# Nanobody design against a DUF1499 domain protein

The target is a DUF1499 domain-containing protein from the TACK group of archaea. Its binding site consists of a strand, the loop after it and a neighbouring helix.

Target sequence: MAYLRDEKEKLEIDFSLGKVWAAISKAVKELEWTIQEQNNSDYKLKIKTKPGFLAYSSIFHIEVNSVDENKTHMTVYAETPVTTITAMADFGRTRDRIDRFIEALAKQMNKEKNKQLTAQKNTDNKDKEHSHQ

Starting nanobody: QVQLVETGGGLVQAGGSLRLSCAASGNISRIVKMGWFRQAPGKQRELVAAITNDGTITYADSVKGRFTISRDNTKGSVYLQMNSLKPEDTAVYYCAAKALVSDVIIREYWGRGTQVTVSS

A model of the two together, with the target as the first chain:
Amino acid sequence: MAYLRDEKEKLEIDFSLGKVWAAISKAVKELEWTIQEQNNSDYKLKIKTKPGFLAYSSIFHIEVNSVDENKTHMTVYAETPVTTITAMADFGRTRDRIDRFIEALAKQMNKEKNKQLTAQKNTDNKDKEHSHQ
Amino acid sequence: QVQLVETGGGLVQAGGSLRLSCAASGNISRIVKMGWFRQAPGKQRELVAAITNDGTITYADSVKGRFTISRDNTKGSVYLQMNSLKPEDTAVYYCAAKALVSDVIIREYWGRGTQVTVSS
Repeated sequence: MAYLRDEKEKLEIDFSLGKVWAAISKAVKELEWTIQEQNNSDYKLKIKTKPGFLAYSSIFHIEVNSVDENKTHMTVYAETPVTTITAMADFGRTRDRIDRFIEALAKQMNKEKNKQLTAQKNTDNKDKEHSHQ
Repeated sequence: QVQLVETGGGLVQAGGSLRLSCAASGNISRIVKMGWFRQAPGKQRELVAAITNDGTITYADSVKGRFTISRDNTKGSVYLQMNSLKPEDTAVYYCAAKALVSDVIIREYWGRGTQVTVSS
């Protein structure tokens, strides 16, 4: 007997929608997963993970919404087909894949945080140079 | 990771009371907010009550004065005391938690829910 194993996760991220949107692509590339569909107007993605041992790939449905200028909400809905034969090997796998995605995303957001810190220092230095005029 | 388990649901007559409990396990020290949501058949899930780790409490207007949220920070538990229950309170009640997974990412966790049925 076959069925879908599914999990839904909600994230709140202290970055703008544009920065989060770009970071998703980088996280997916790092994981070597595949973007199957991308809607840049509605900020929706469909992503296929790599298959596992005796396991089907998961499909991630990601939706991203701006809360304000520097805060973004993301919904991750992941589904994995399983059969009675594969159900034991798939235990916890959908959750593991979500955890790996969140880790990869957090890594990209840390890189973006460091970019912001560097840019602020450069702006402060430029303001100082301008005032010497 | 955080896992949430609800208990205390059941069948009660209108005007009665129930107390829901939600036990959190795992990385409970990173929880910043916990709360209760409910979903009746054919309706959208709605916030009932929430409490932050600094003690700020929010209630839905429909339950103010009848429901009380509380939490035990040392056990990672949250409770919902529901008094003066109405048939309209009939729903599956879900415990939810928000927890930090990085400096800039908060993850939302959900329990499987507990049924509350209020008969007239």

Numbering is sequential along each chain, with no antibody scheme applied. All structures and effects here come from computational prediction, not measurement.

The nanobody's CDR3 loop runs along the target's strand, and its residues 104, 106 and 108 form backbone hydrogen bonds with the target's Asp14, Glu12 and Lys10. Each variant is built on the working design, the best so far.

## The CDR3 strand and its flanks

The first variant changes aspartate 103 to asparagine, valine 104 to methionine and arginine 107 to methionine. Of the two, the working design is predicted to be by far the better binder. Asp103 normally forms a salt bridge with the target's Lys113, and Arg107 with its Glu9 and Asp99. Losing both charges may matter, but the variant has no reliable pose to confirm this.

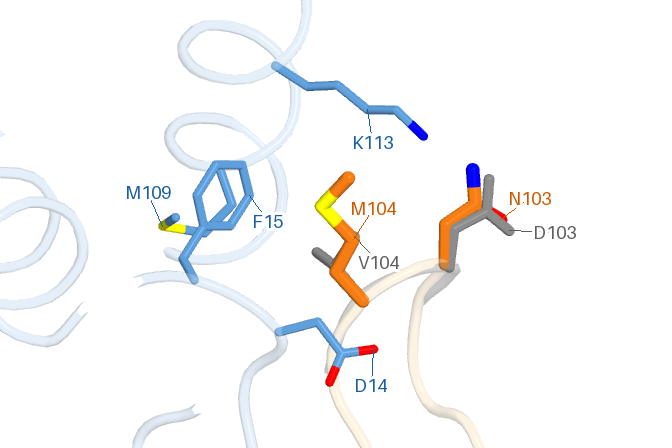
Valine 104 to methionine and aspartate 103 to asparagine near the target's Asp14, Phe15, Met109 and Lys113, with old side chains gray, new ones orange and target residues blue. Throughout, dashed lines are the polar contacts of just the one model drawn; some don't hold up in repeat predictions, and the text doesn't count them.

With valine 104 to isoleucine, arginine 107 to leucine and glutamate 108 to proline, the modelled binder holds the target far less firmly. Its placement is uncertain. Leucine cannot form Arg107's salt bridges, and proline lacks the amide hydrogen that Glu108 may use to pair with the target's Lys10.

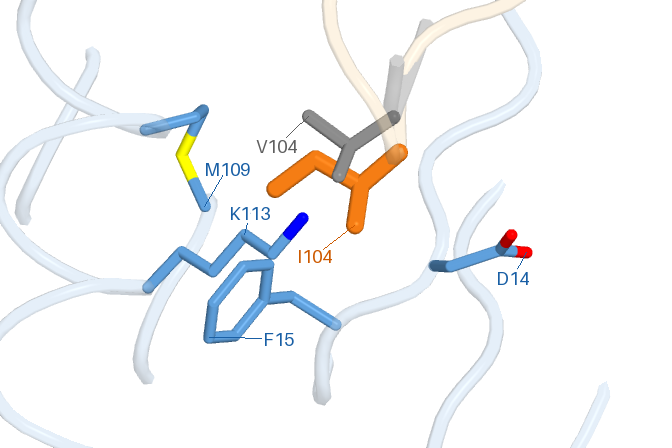
Valine 104 to isoleucine near the target's Asp14, Phe15, Met109 and Lys113.

Consider valine 101 to isoleucine. Predicted affinity is lowered, and no dependable pose emerges. Val101 only grazes the target's Ile102, so the contacts do not explain the cost of one extra carbon.

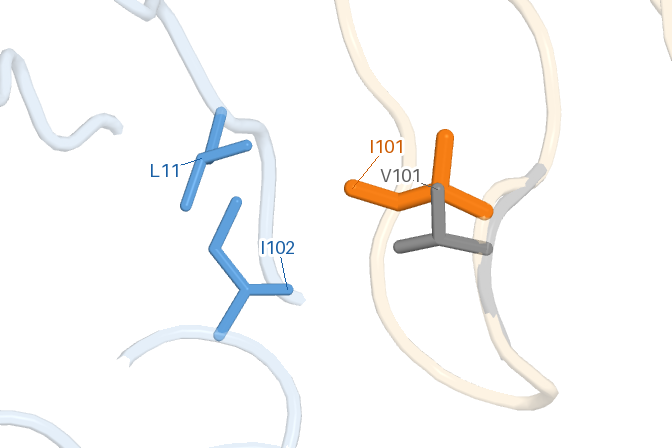
Valine 101 to isoleucine near the target's Leu11 and Ile102.

Under lysine 98 to isoleucine, isoleucine 105 to asparagine and isoleucine 106 to leucine, predicted binding is much worse, with no settled pose. Lys98's salt bridge to the target's Glu12 is no longer possible. A polar amide also replaces Ile105, which sits against the target's hydrophobic Leu11, Ile13, Leu105 and Ala106. Either could be responsible.

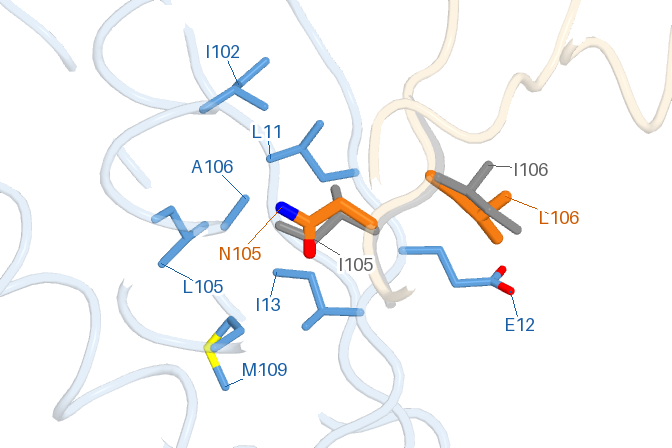
Isoleucine 105 to asparagine and isoleucine 106 to leucine, laid onto the earlier pose, with the target's Leu11, Glu12, Ile13 and nearby helix residues.

For isoleucine 106 to serine, predicted affinity is essentially unaltered, and the working design stays. Both residues make the same backbone hydrogen bond with the target's Glu12, which suggests that isoleucine's bulk adds little here.

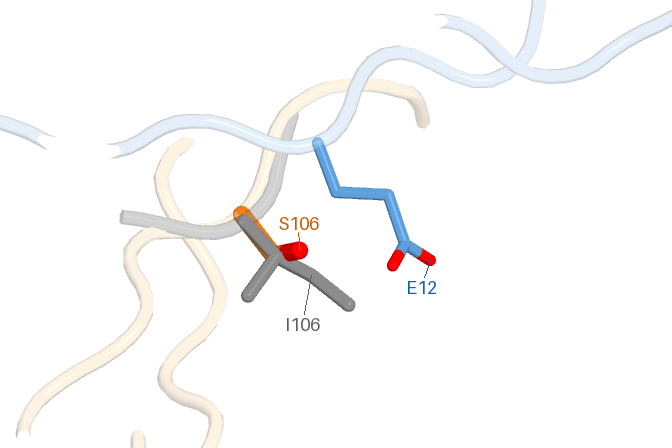
Isoleucine 106 to serine beside the target's Glu12.

Serine 102 to arginine, arginine 107 to glutamine and glutamate 108 to aspartate together give much weaker computed binding. The pose is unresolved. Glutamine lacks the charge that pairs Arg107 with the target's Glu9 and Asp99, while a long arginine replaces a serine that just brushes the target's Ala106. Their shares of the loss are unknown.

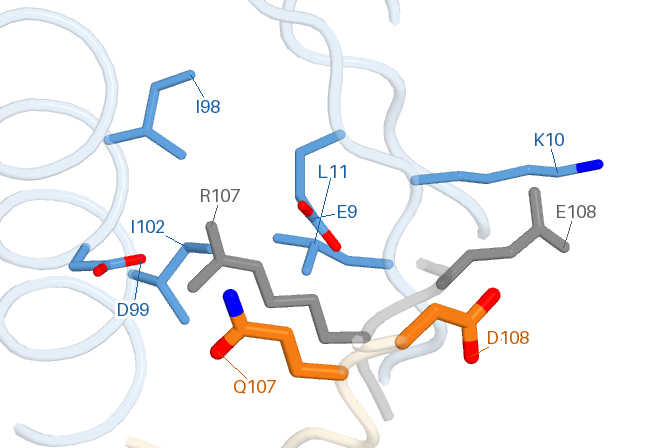
Arginine 107 to glutamine and glutamate 108 to aspartate near the target's Glu9, Lys10, Leu11, Ile98, Asp99 and Ile102.

## Side chains facing the helix

The next variant changes valine 104 to tyrosine. It is predicted to be the better binder of the two and becomes the working design. Tyrosine keeps valine's backbone bond to the target's Asp14 and its packing against Phe15 and Met109, and reaches further along that helix to Asn110 and Lys113. The broader contact appears to outweigh the loss of the salt bridge from the binder's Asp103.

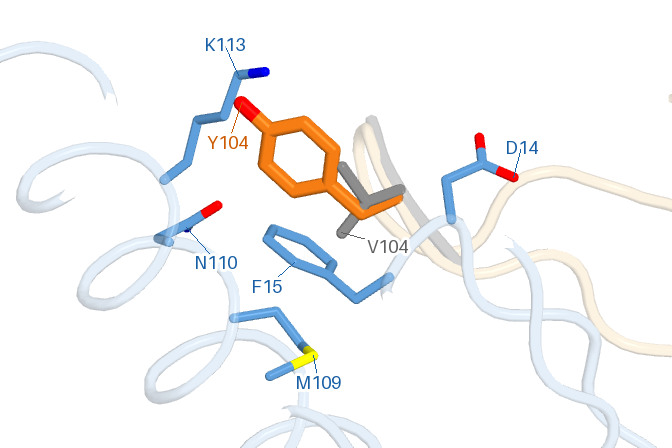
Valine 104 to tyrosine with the target's Asp14, Phe15, Met109, Asn110 and Lys113.

With arginine 107 to tryptophan, the binder is expected to grip far less firmly, and it cannot be placed with confidence. Arginine lays its flexible chain against the target's Leu11 and Ile102 and offers its charge to Glu9 and Asp99. A rigid, neutral ring probably cannot serve both roles.

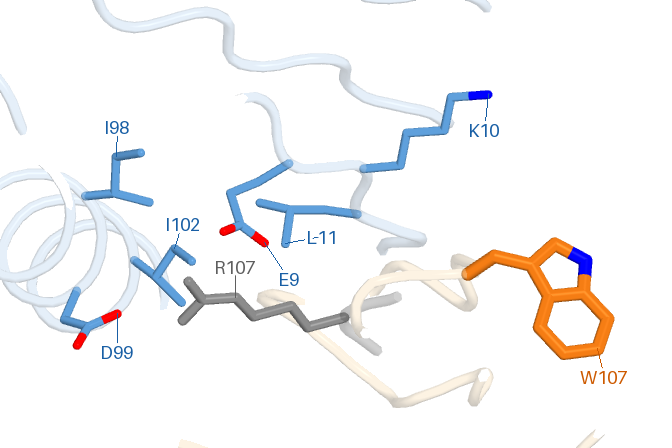
Arginine 107 to tryptophan, laid onto the earlier pose, near the target's Glu9, Lys10, Leu11, Ile98, Asp99 and Ile102.

## Around the target's Glu12 and Asp14

Consider threonine 56 to serine, leucine 100 to tyrosine, aspartate 103 to proline and isoleucine 106 to serine. Predicted affinity is raised, and all four are carried forward. Where Leu100 has no lasting contact, Tyr100 rests against the target's Asp14 and hydrogen bonds to it. Ser106 adds a bond to the backbone of the target's Glu12, and Ile105 now reaches the target's Ile102. Pro103 hardly meets the target, and Ser56 in CDR2 has no stable contact. The gain comes despite Arg107 letting go of the target's Asp99 and Ile102, and Glu108 losing its backbone bond. This variant alone cannot assign credit.

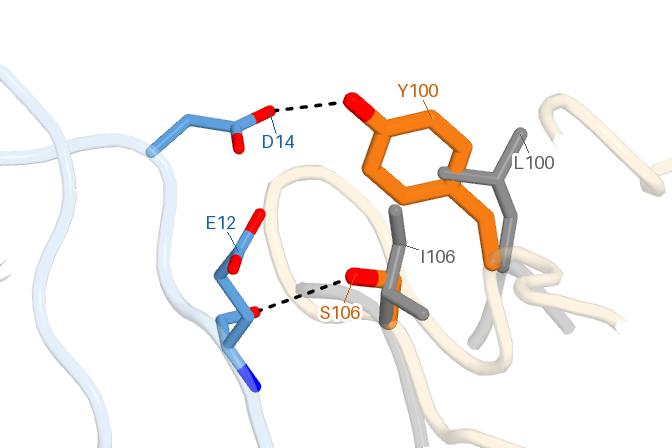
Isoleucine 106 to serine and leucine 100 to tyrosine with the target's Glu12 and Asp14.

Under tyrosine 100 to lysine, tyrosine 104 to leucine and isoleucine 105 to glycine, modelled binding is far worse, with no trustworthy pose. Both interface rings are gone, and glycine offers nothing to the hydrophobic patch around the target's Leu11 and Ile13. The combined loss of packing is a likely cause.

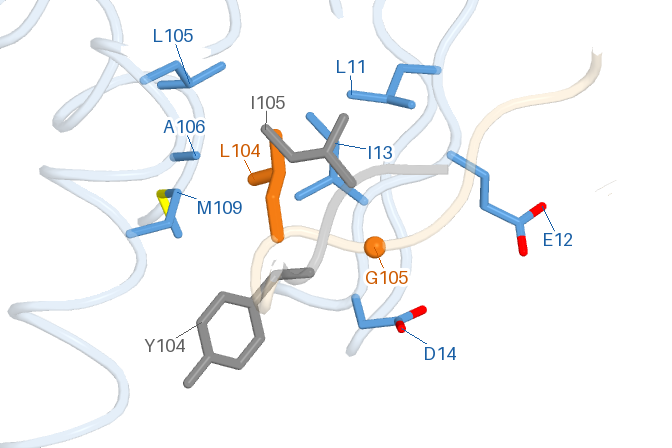
Tyrosine 104 to leucine and isoleucine 105 to glycine near the target's Leu11, Glu12, Ile13, Asp14, Leu105, Ala106 and Met109.

For tyrosine 100 to leucine, a reversal, predicted affinity is compromised. The contact with the target's Asp14 disappears, and Tyr104 and Ile105 lose touch with the target's Met109 and Ile102, respectively. Arg107's bridge to the target's Asp99 and Glu108's backbone bond return without compensating. Tyr100 therefore seems to account for at least part of the earlier gain.

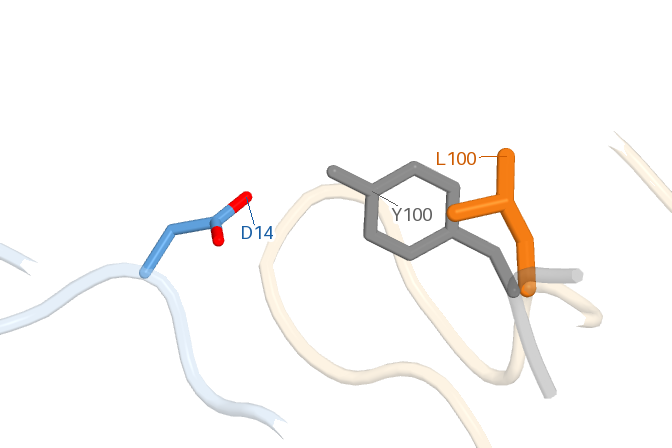
Tyrosine 100 to leucine beside the target's Asp14.

Serine 106 to histidine gives much weaker computed binding. The main-chain pairing with the target's Glu12 survives, but serine's extra bond is lost, and Tyr100 leaves the target's Asp14. Since isoleucine and serine perform alike in the earlier comparison, the ring may do more harm by disturbing its neighbours than by removing a bond.

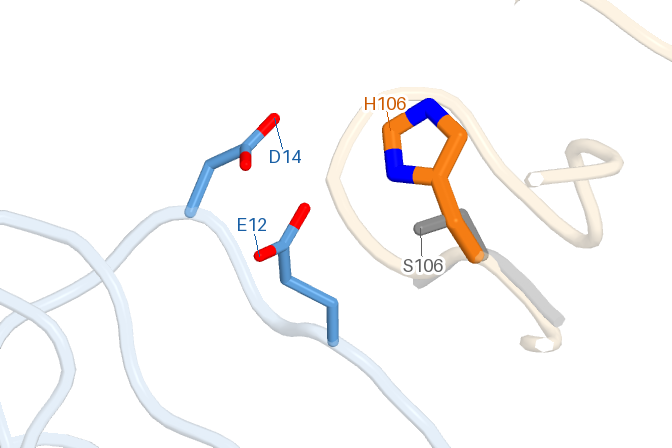
Serine 106 to histidine with the target's Glu12 and Asp14.

## The periphery and the CDR3 contacts

This variant changes valine 32 to isoleucine, threonine 52 to serine and glutamate 108 to threonine. It is predicted to bind better than the working design and replaces it. Positions 32 in CDR1 and 52 in CDR2 make no persistent target contact before or after, and Thr108 gives up a marginal touch on the target's Lys10. The contacts leave the gain unexplained.

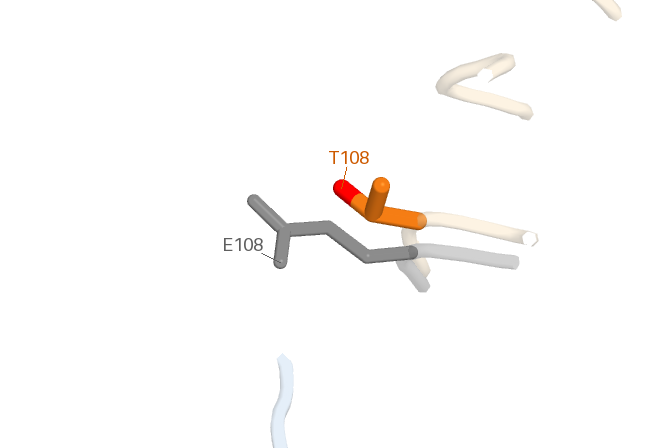
Glutamate 108 to threonine, with no target residue close enough to be drawn.

With tyrosine 100 to tryptophan, tyrosine 104 to serine, serine 106 to tyrosine and arginine 107 to glutamine, the predicted hold is far weaker. No clear pose is found. Plausible causes include lost helix packing at 104, another ring at 106 and the missing charge opposite the target's Glu9.

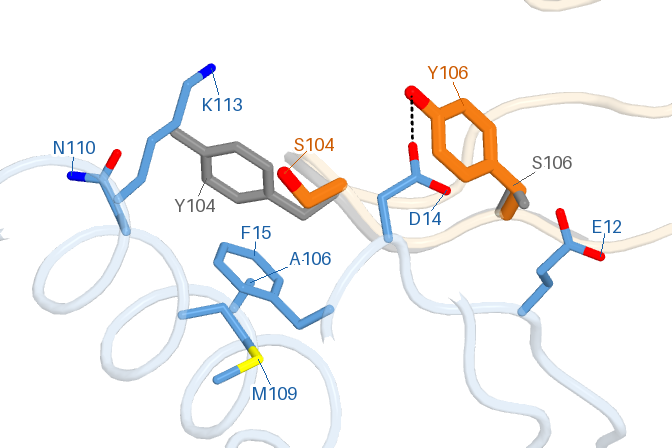
Tyrosine 104 to serine and serine 106 to tyrosine near the target's Glu12, Asp14, Phe15, Ala106, Met109, Asn110 and Lys113.

Consider tyrosine 100 to phenylalanine, tyrosine 104 to serine and arginine 107 to lysine. Expected affinity is lowered. Lacking a hydroxyl, Phe100 only skims the target's Asp14. Ser104 keeps the backbone bond and the contact with the target's Phe15, but loses the helix packing and tyrosine's hydrogen bond to Asn110. Lys107 preserves the bridge to the target's Glu9, so the tyrosine changes are the likelier cause.

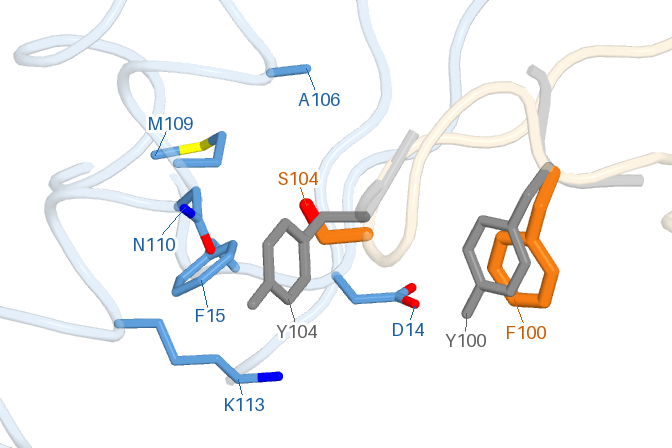
Tyrosine 104 to serine and tyrosine 100 to phenylalanine with the target's Asp14, Phe15, Ala106, Met109, Asn110 and Lys113.

## What the target wants

The best design carries Ile32, Ser52, Ser56, Tyr100, Pro103, Tyr104, Ser106 and Thr108. It is predicted to bind far better than the starting nanobody, with a confidently modelled interface.

Final sequence: QVQLVETGGGLVQAGGSLRLSCAASGNISRIIKMGWFRQAPGKQRELVAAISNDGSITYADSVKGRFTISRDNTKGSVYLQMNSLKPEDTAVYYCAAKAYVSPYISRTYWGRGTQVTVSS

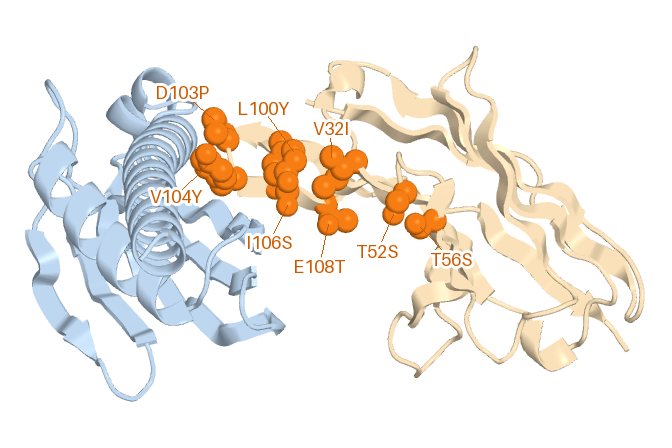
The final complex, with the target pale blue, the binder pale orange and side chains that differ from the start as orange spheres.

The predictions favor a CDR3 that pairs its backbone with the target's Glu12 and Asp14, through binder positions 106 and 104. They favor tyrosine at 104 to cover the target's Phe15 and helix, and tyrosine at 100 to hydrogen bond with its Asp14. Position 105 appears to need a hydrophobic side chain between strand and helix, although it is never changed alone. A small serine suits 106, and positive charges at 98 and 107 complement the target's Glu12 and Glu9.

The predictions argue against rings at 106, neutral residues at 107, isoleucine at 101 and giving up either tyrosine.